Scientist: The target is the phage EaA protein from Klebsiella pneumoniae: MTDITELAQLRGRTVDYPYYLVECDCGKIYPSSELSGGEPMGDSGDYSDCYCPHCGEGEEHFAECADPETAWKAQQDKIDALVEALEKAQGMETYWKAQCRGITDHCEELQARIAELESRTVSVKLLTPEVRNALKAEGLADVLKDAAEYAPLTVGQWETLTKNWYQTFIGLSGSAAGIKVEAE

The starting minibinder is: SPSPEQREAMKQMLQLLQMLAMIMRMHGASEEQREEFRRMLEMTKEVFRLLLPPEEYERQKKILDELGRQ

Structure prediction before any mutation:
């Protein structure tokens, strides 16, 4: 791919005076100072023939451009537009490369968080057989024998019945927050 | 939707609340016990709301609200 710094040197070129623009049958337009050849031959004052530097053809194939100012400006305007478009495209490439790196890094962070959360296990304690038996008639009858005088449950009796309920609630609340749960 | 283990845990929590409500009705309860029972009902509703589909939650909420009126 052509270096954009090298292309930028083509922008806004002008040519020095005196010289003329050459138009060649190969389709190129350039300053006469770019012609090949035309060098002195010995001390006689003779000069060698000139050649197009682009196609190598002799003087029958190029001549002074009829409207050199307009032709040169039109070519230079096209070059300026192309250089600008290339600079813009390279800027967009650089921008999108940076954005993709940032998104990739963020995705990797999220994947690590998911893997850590998925590796966690929270035990949920189910109601003990004693509490479940208390939910059945025989188990409940044993609890109620201590309350045979129609008094509210003591603090100790209440704690006995509710202890596993709170532990089950804690485990279930953890599972609702997305922590993986195993039954014991 | 909740796992089988989560559903079993929810069932057991509800069964204990129903037993406590029955005991409180038959034998009475202190004001501290009544307040704790009300808190347990609210805790249960919040967890069920998070875990259950909306239609199923509404059915369970009706059961829990009835227990609180007793």
């Amino acid at each position: 791919m052509t270096d954009i710094t090298e292309l930028a040197q083509l922008r806004g070129r002008t040519v020095d005076y005196p010289y003329y623009l050459v138009e060649c049958d190969c389709g190129k337009i350039y300053p006469s100072s770019e012609l090949s050849g035309g060098e002195p031959m010995g001390d006689s004052g003779d000069y060698s023939d000139c050649y197009c530097p682009h196609c190598g053809e002799g003087e029958e194939h190029f001549a002074e451009c009829a409207d050199p100012e307009t032709a040169w400006k039109a070519q230079q305007d096209k070059i300026d537009a192309l250089v600008e478009a290339l600079e813009k495209a390279q800027g967009m490439e650089t921008y999108w490369k940076a954005q993709c790196r940032g998104i990739t890094d963020h995705c990797e962070e999220l994947q690590a968080r998911i893997a850590e959360l998925e590796s966690r296990t929270v035990s949920v304690k189910l109601l003990t057989p004693e509490v479940r038996n208390a939910l059945k008639a025989e188990g409940l009858a044993d609890v109620l024998k201590d309350a045979a005088e129609y008094a509210p449950l003591t603090v100790g009796q209440w704690e006995t019945l509710t202890k596993n309920w709170y532990q089950t609630f804690i485990g279930l609340s953890g599972s609702a927050a997305g922590i993986k749960v195993e039954a014991e | 939707s909740p796992s089988p283990e989560q559903r079993e845990a929810m069932k057991q929590m509800l069964q204990l609340l129903q037993m406590l409500a029955m005991i409180m009705r038959m034998h009475g309860a202190s004001e501290e016990q009544r307040e704790e029972f009300r808190r347990m009902l609210e805790m249960t509703k919040e967890v069920f709301r998070l875990l259950l589909p909306p239609e199923e939650y509404e059915r369970q909420k009706k059961i829990l609200d009835e227990l609180g009126r007793q």

Colleague: All structures and changes in binding described here are computed predictions, with none measured.

Scientist: The first variant takes the binder's lysine 11 to arginine, glutamine 18 to valine and valine 47 to isoleucine. Only Val47 has steady target contacts, with Phe169, Leu172 and Ser173. What happens?

Colleague: This is predicted to stabilize the complex and becomes the template, our best design so far. The pose shifts. Arg11 hydrogen-bonds to the target backbone at Glu138 and Gly139, Val18 meets target Leu135 and Val143, and Ile47 keeps its partners. Added nonpolar contact may help, but no replacement can be credited alone.

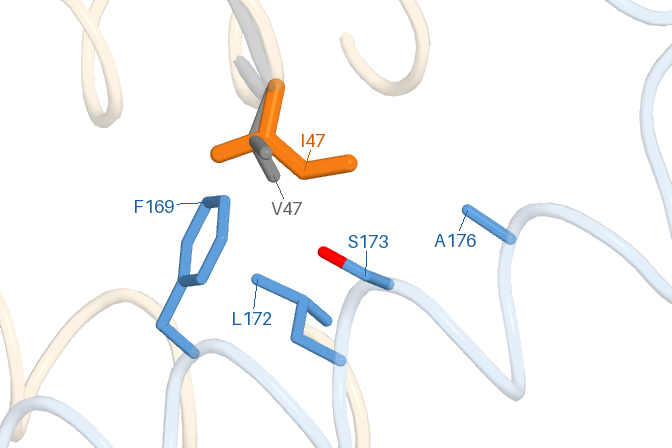
Valine 47 to isoleucine near target Phe169 and Leu172, with the old binder overlaid on the new pose (old side chain gray, new orange, target blue). Throughout, dashed lines are the polar contacts of just the one model drawn; the description keeps to bonds found in a majority of the models.

Scientist: What about glutamine 33 to arginine? That second-helix glutamine rests against target Trp158.

Colleague: The replacement is predicted to stabilize the complex, so we carry it forward. Arg33 keeps Trp158 and hydrogen-bonds to the backbone of target Leu153 and Thr154, probably because its longer side chain reaches that loop's carbonyls.

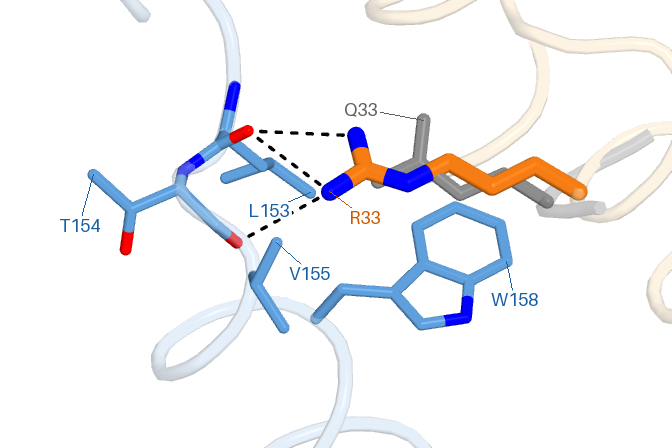
Glutamine 33 to arginine, with target Leu153, Thr154 and Trp158.

Scientist: Now take glutamine 6 to lysine, leucine 16 to phenylalanine and methionine 40 to arginine. On the target, Gln6 hydrogen-bonds to Ser175, Leu16 touches Leu161 and Trp165, and Met40 touches Thr162, Trp165 and Tyr166.

Colleague: Together they are predicted to destabilize the complex greatly. Lys6 loses the hydrogen bond, Phe16 trades Leu161 for Asn164, and Arg40 bonds to the Thr162 backbone but leaves Tyr166. Extra bulk and charge may both fit poorly around Trp165.

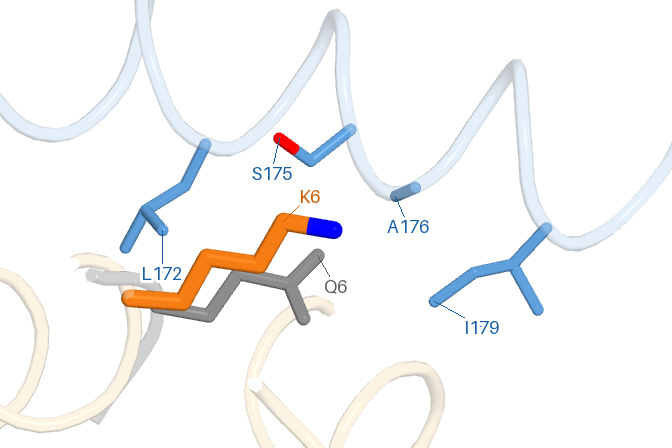
Glutamine 6 to lysine, with target Leu172 and Ser175.

Scientist: And glutamine 15 to methionine, glutamate 66 to glutamine and leucine 67 to valine? Gln15 touches target Leu140 and Val143. In the third helix, Glu66 meets target Leu127, Val131 and the Thr128 backbone, while Leu67 grazes Leu127.

Colleague: The prediction is that they destabilize the complex. Met15 keeps the same neighbours, Gln66 retains only Val131, and Val67 has no lasting contact. A looser third helix is one possible explanation.

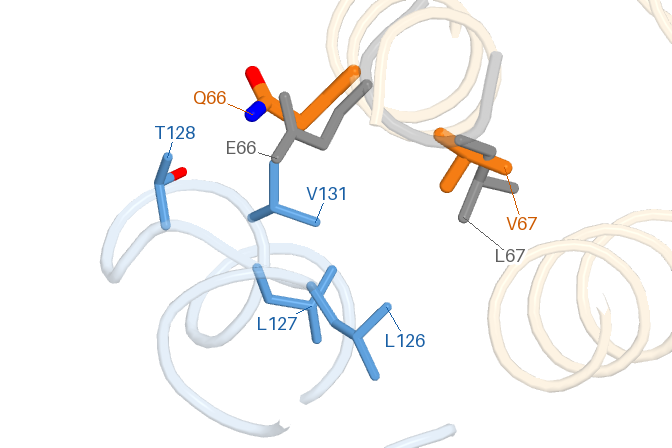
Glutamate 66 to glutamine and leucine 67 to valine, with target Leu127, Thr128 and Val131.

Scientist: How does leucine 16 to asparagine fare, given the leucine's place against target Leu161 and Trp165?

Colleague: It is predicted to destabilize the complex. The pose moves, and Asn16 stays by Trp165 and hydrogen-bonds to the Leu161 backbone. That bond probably cannot repay putting a polar amide in a greasy site.

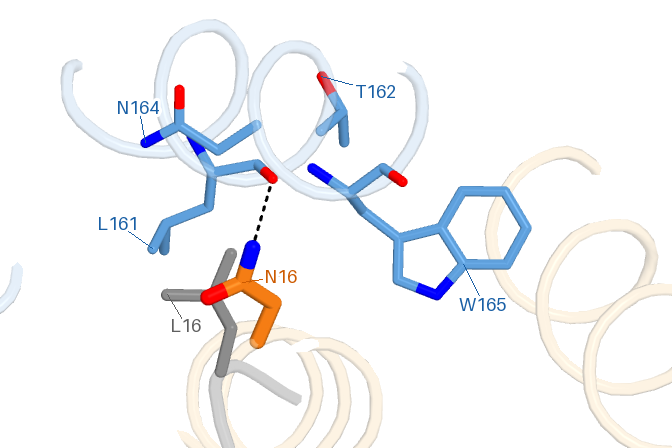
Leucine 16 to asparagine, with target Leu161 and Trp165.

Scientist: Consider glutamine 12 to arginine, leucine 51 to valine and glutamate 66 to alanine. Gln12 brushes target Thr168, Leu51 touches target Leu172 and Ala176, and Glu66 sits as before.

Colleague: These are predicted to stabilize the complex, giving a new template. Arg12 settles against Thr168, Val51 keeps Leu172, and Ala66 meets target Glu130 and Val131. In the shifted pose, binder Arg11 swaps its backbone bonds for a salt bridge to target Asp146. Better charge pairing may contribute, and Glu66's bond to Thr128 appears dispensable.

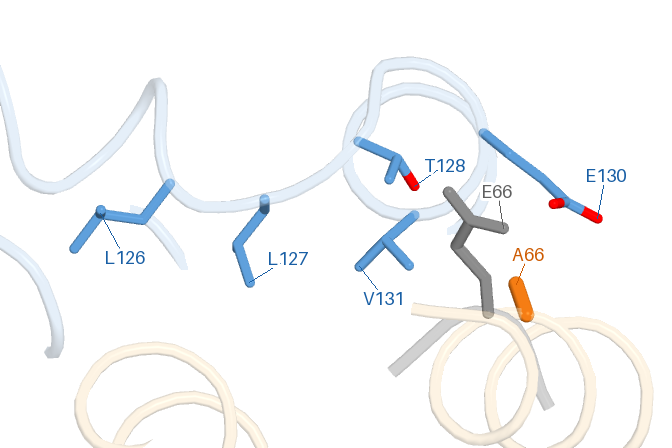
Glutamate 66 to alanine, with target Thr128, Glu130 and Val131.

Scientist: What of isoleucine 23 to arginine, glutamate 36 to alanine and glutamine 70 to histidine? Ile23 touches target Leu153 and Trp158, Glu36 hydrogen-bonds to Trp158, and the terminal Gln70 hydrogen-bonds to target Leu126 and Thr128.

Colleague: This set is predicted to destabilize the complex sharply. The binder repositions, and Arg23 bonds to target Gln157 and the Ala151 backbone but leaves Trp158. Ala36 hardly reaches that ring, and His70 has no steady partner. The new bonds apparently fail to cover those losses.

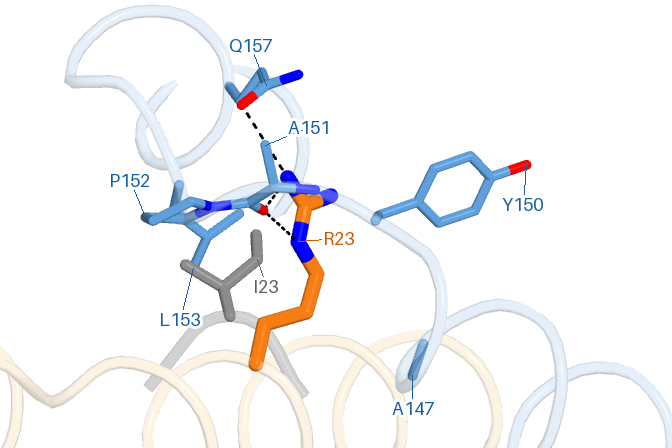
Isoleucine 23 to arginine near target Ala151, Leu153 and Gln157, with the old binder overlaid on the new pose.

Scientist: Suppose we take leucine 20 to isoleucine, arginine 33 to phenylalanine and arginine 59 to asparagine. On the target, Leu20 touches Trp158, Leu161 and Thr162, Arg33 now just lies against Trp158, and Arg59 forms a salt bridge with Glu138.

Colleague: They are predicted to destabilize the complex severely. The pose changes, Ile20 loses Thr162, Phe33 adds target Val155, and Asn59 only skims Glu138. Altered branching at 20 and the missing salt bridge are both plausible causes.

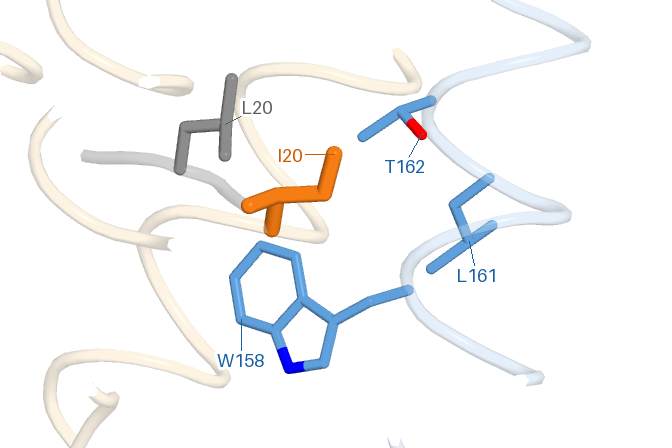
Leucine 20 to isoleucine, with target Trp158, Leu161 and Thr162.

Scientist: How about methionine 24 to tyrosine, arginine 69 to tyrosine and glutamine 70 to glycine? Met24 touches target Trp158, Arg69 pairs with target Glu130, and Gln70 bonds as before.

Colleague: In the predictions, they destabilize the complex by a wide margin. With the pose displaced, Tyr24 scarcely meets Trp158, Tyr69 moves to target Val122, and Gly70 has no stable contact. Losing the tail's polar anchors may explain part of it.

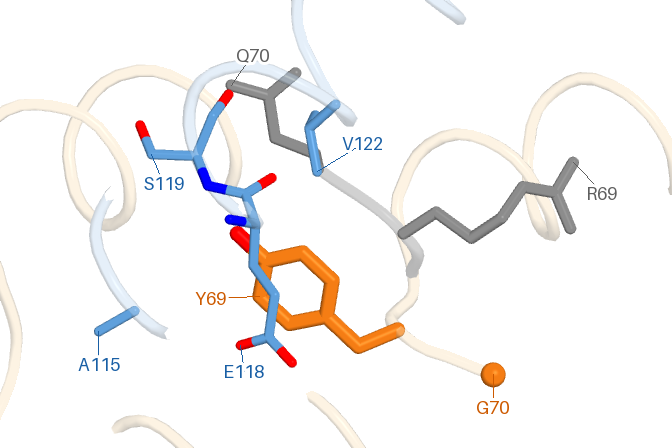
Glutamine 70 to glycine and arginine 69 to tyrosine near target Ser119 and Val122, with the old binder overlaid on the new pose.

Scientist: And arginine 59 to leucine alone, at the salt bridge with target Glu138?

Colleague: That is predicted to destabilize the complex. Leu59 still touches Glu138 but cannot pair with its charge, which suggests the salt bridge itself matters.

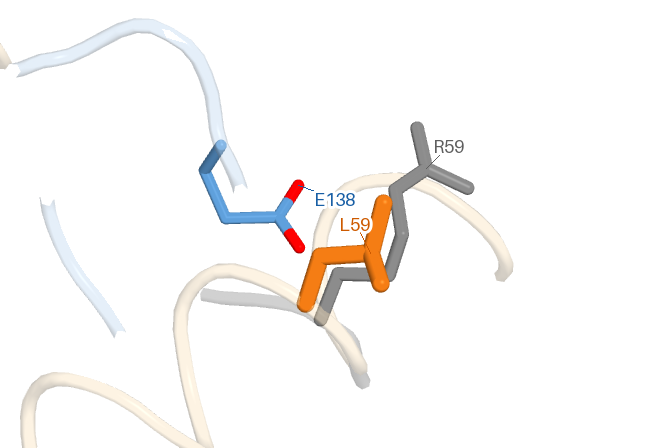
Arginine 59 to leucine, with target Glu138.

Scientist: What does methionine 26 to leucine do? The methionine lies against target Leu126.

Colleague: Predicted stability is essentially unchanged, and the template keeps methionine. Leu26 makes the same contact, so either nonpolar side chain seems adequate.

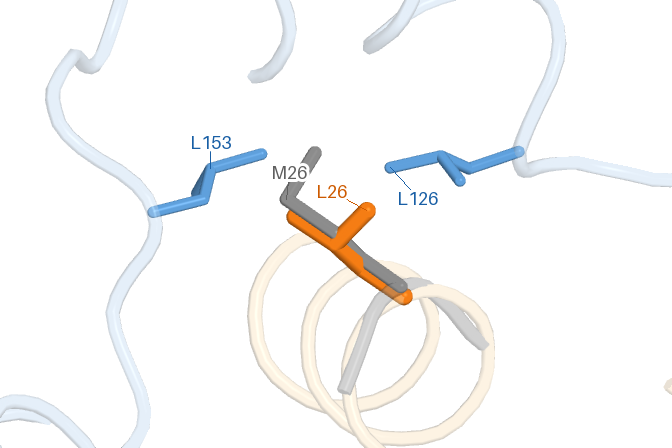
Methionine 26 to leucine, with target Leu126 and Leu153.

Scientist: Take glutamine 70 to phenylalanine. Besides touching target Leu127, the glutamine hydrogen-bonds to the Leu126 and Thr128 backbone and to the Thr128 side chain.

Colleague: The ring is predicted to destabilize the complex. Phe70 keeps Leu127 but loses the hydrogen bonds. Histidine and glycine also lose them, so this site likely suits glutamine's amide.

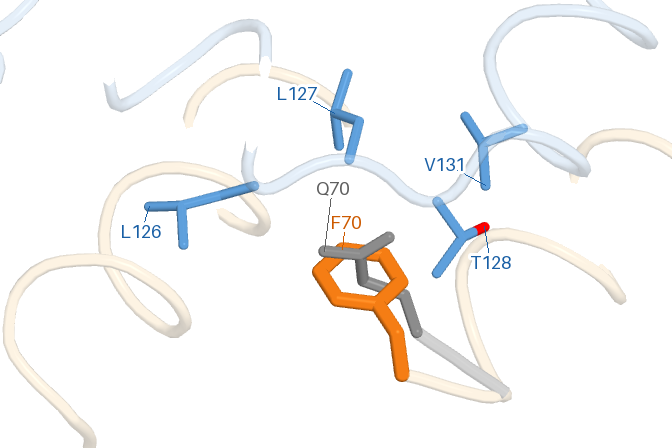
Glutamine 70 to phenylalanine, with target Leu126, Leu127 and Thr128.

Scientist: What about arginine 12 to lysine, methionine 22 to arginine and arginine 69 to serine? Arg12 touches target Thr168, Met22 nestles among target Leu126, Leu127, Ala147 and Leu153, and Arg69 pairs with Glu130.

Colleague: Combined, they are predicted to destabilize the complex markedly. Lys12 only grazes Thr168, Ser69 loses the salt bridge, and Arg22 bonds to the Ala147 backbone while leaving Leu126. A charge among leucines is probably costly, though its share is unknown.

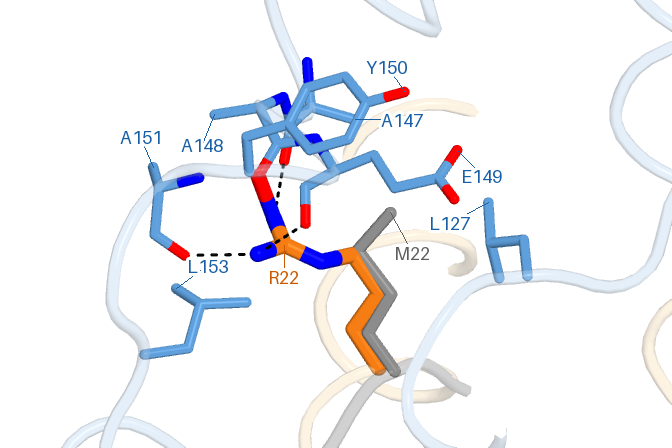
Methionine 22 to arginine, with target Leu127, Ala147 and Leu153.

Scientist: Now methionine 40 to valine, arginine 59 to tyrosine and leucine 67 to valine. On the target, Met40 touches Thr162 and Trp165, Arg59 pairs with Glu138, and Leu67 now touches Val131.

Colleague: This variant is predicted to destabilize the complex greatly. Its placement is too uncertain to describe, so contacts cannot explain the result.

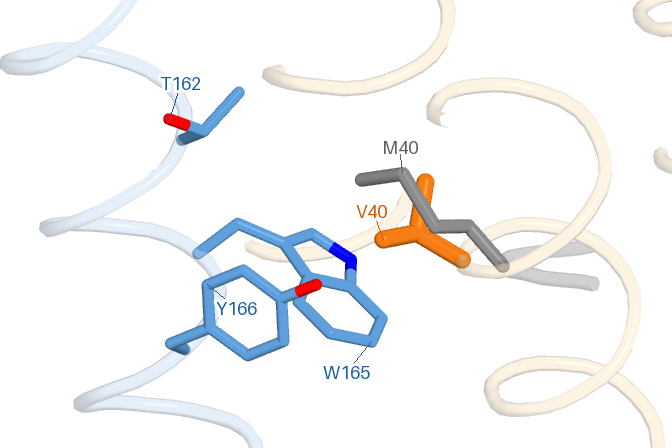
Methionine 40 to valine, with target Thr162, Trp165 and Tyr166.

Scientist: And glutamine 15 to aspartate? The glutamine now only brushes target Val143, Asp146 and Ala147.

Colleague: Aspartate is predicted to destabilize the complex. It brings a negative charge close to Asp146, and repulsion is the likely reason.

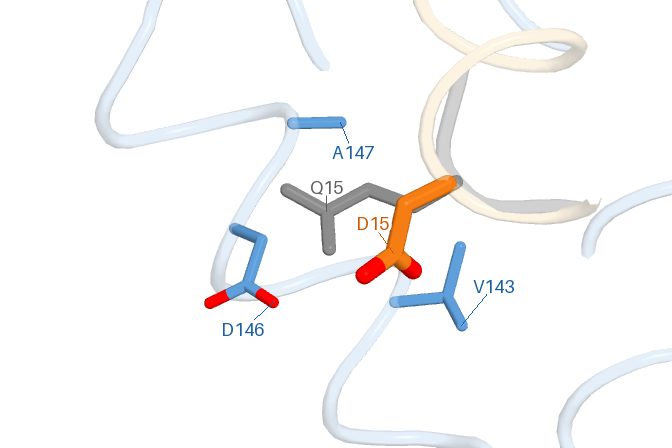
Glutamine 15 to aspartate, with target Val143, Asp146 and Ala147.

Scientist: Which design comes out best overall?

Colleague: The template from the sixth variant, carrying Arg11, Arg12, Val18, Arg33, Ile47, Val51 and Ala66. Its interface is confidently modelled, and it is predicted to bind far better than the start: SPSPEQREAMRRMLQLLVMLAMIMRMHGASEERREEFRRMLEMTKEIFRLVLPPEEYERQKKILDALGRQ

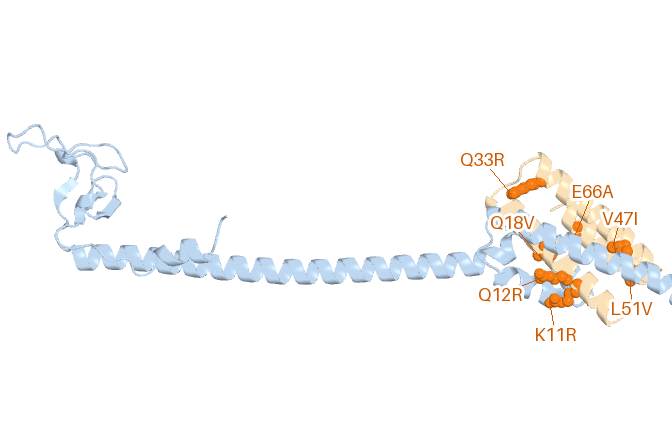
The final complex, with the target pale blue, the binder pale orange and side chains that differ from the start as orange spheres.

Scientist: So what does this target want from a binder?

Colleague: The predictions favor a nonpolar core. Binder Met13, Leu16, Leu20, Ile23, Met40, Met43 and Ile47 cover the target helix bearing Trp158, Leu161, Trp165 and Phe169, while Val18, Met19 and Met22 fill in around target Leu127, Ala147 and Leu153.

Around that core, they favor binder arginines at 11, 59 and 69, facing target Asp142 and Asp146, Glu138 and Glu130 respectively. They also favor arginine at 33 beside target Trp158, and glutamine at 70 to hydrogen-bond with target Leu126 and Thr128.

They disfavor asparagine at binder position 16, aspartate at 15, and nonpolar replacements at 59 or 70. Arginine at 22, 23 or 40 also looks unfavorable, although that evidence comes only from combined replacements.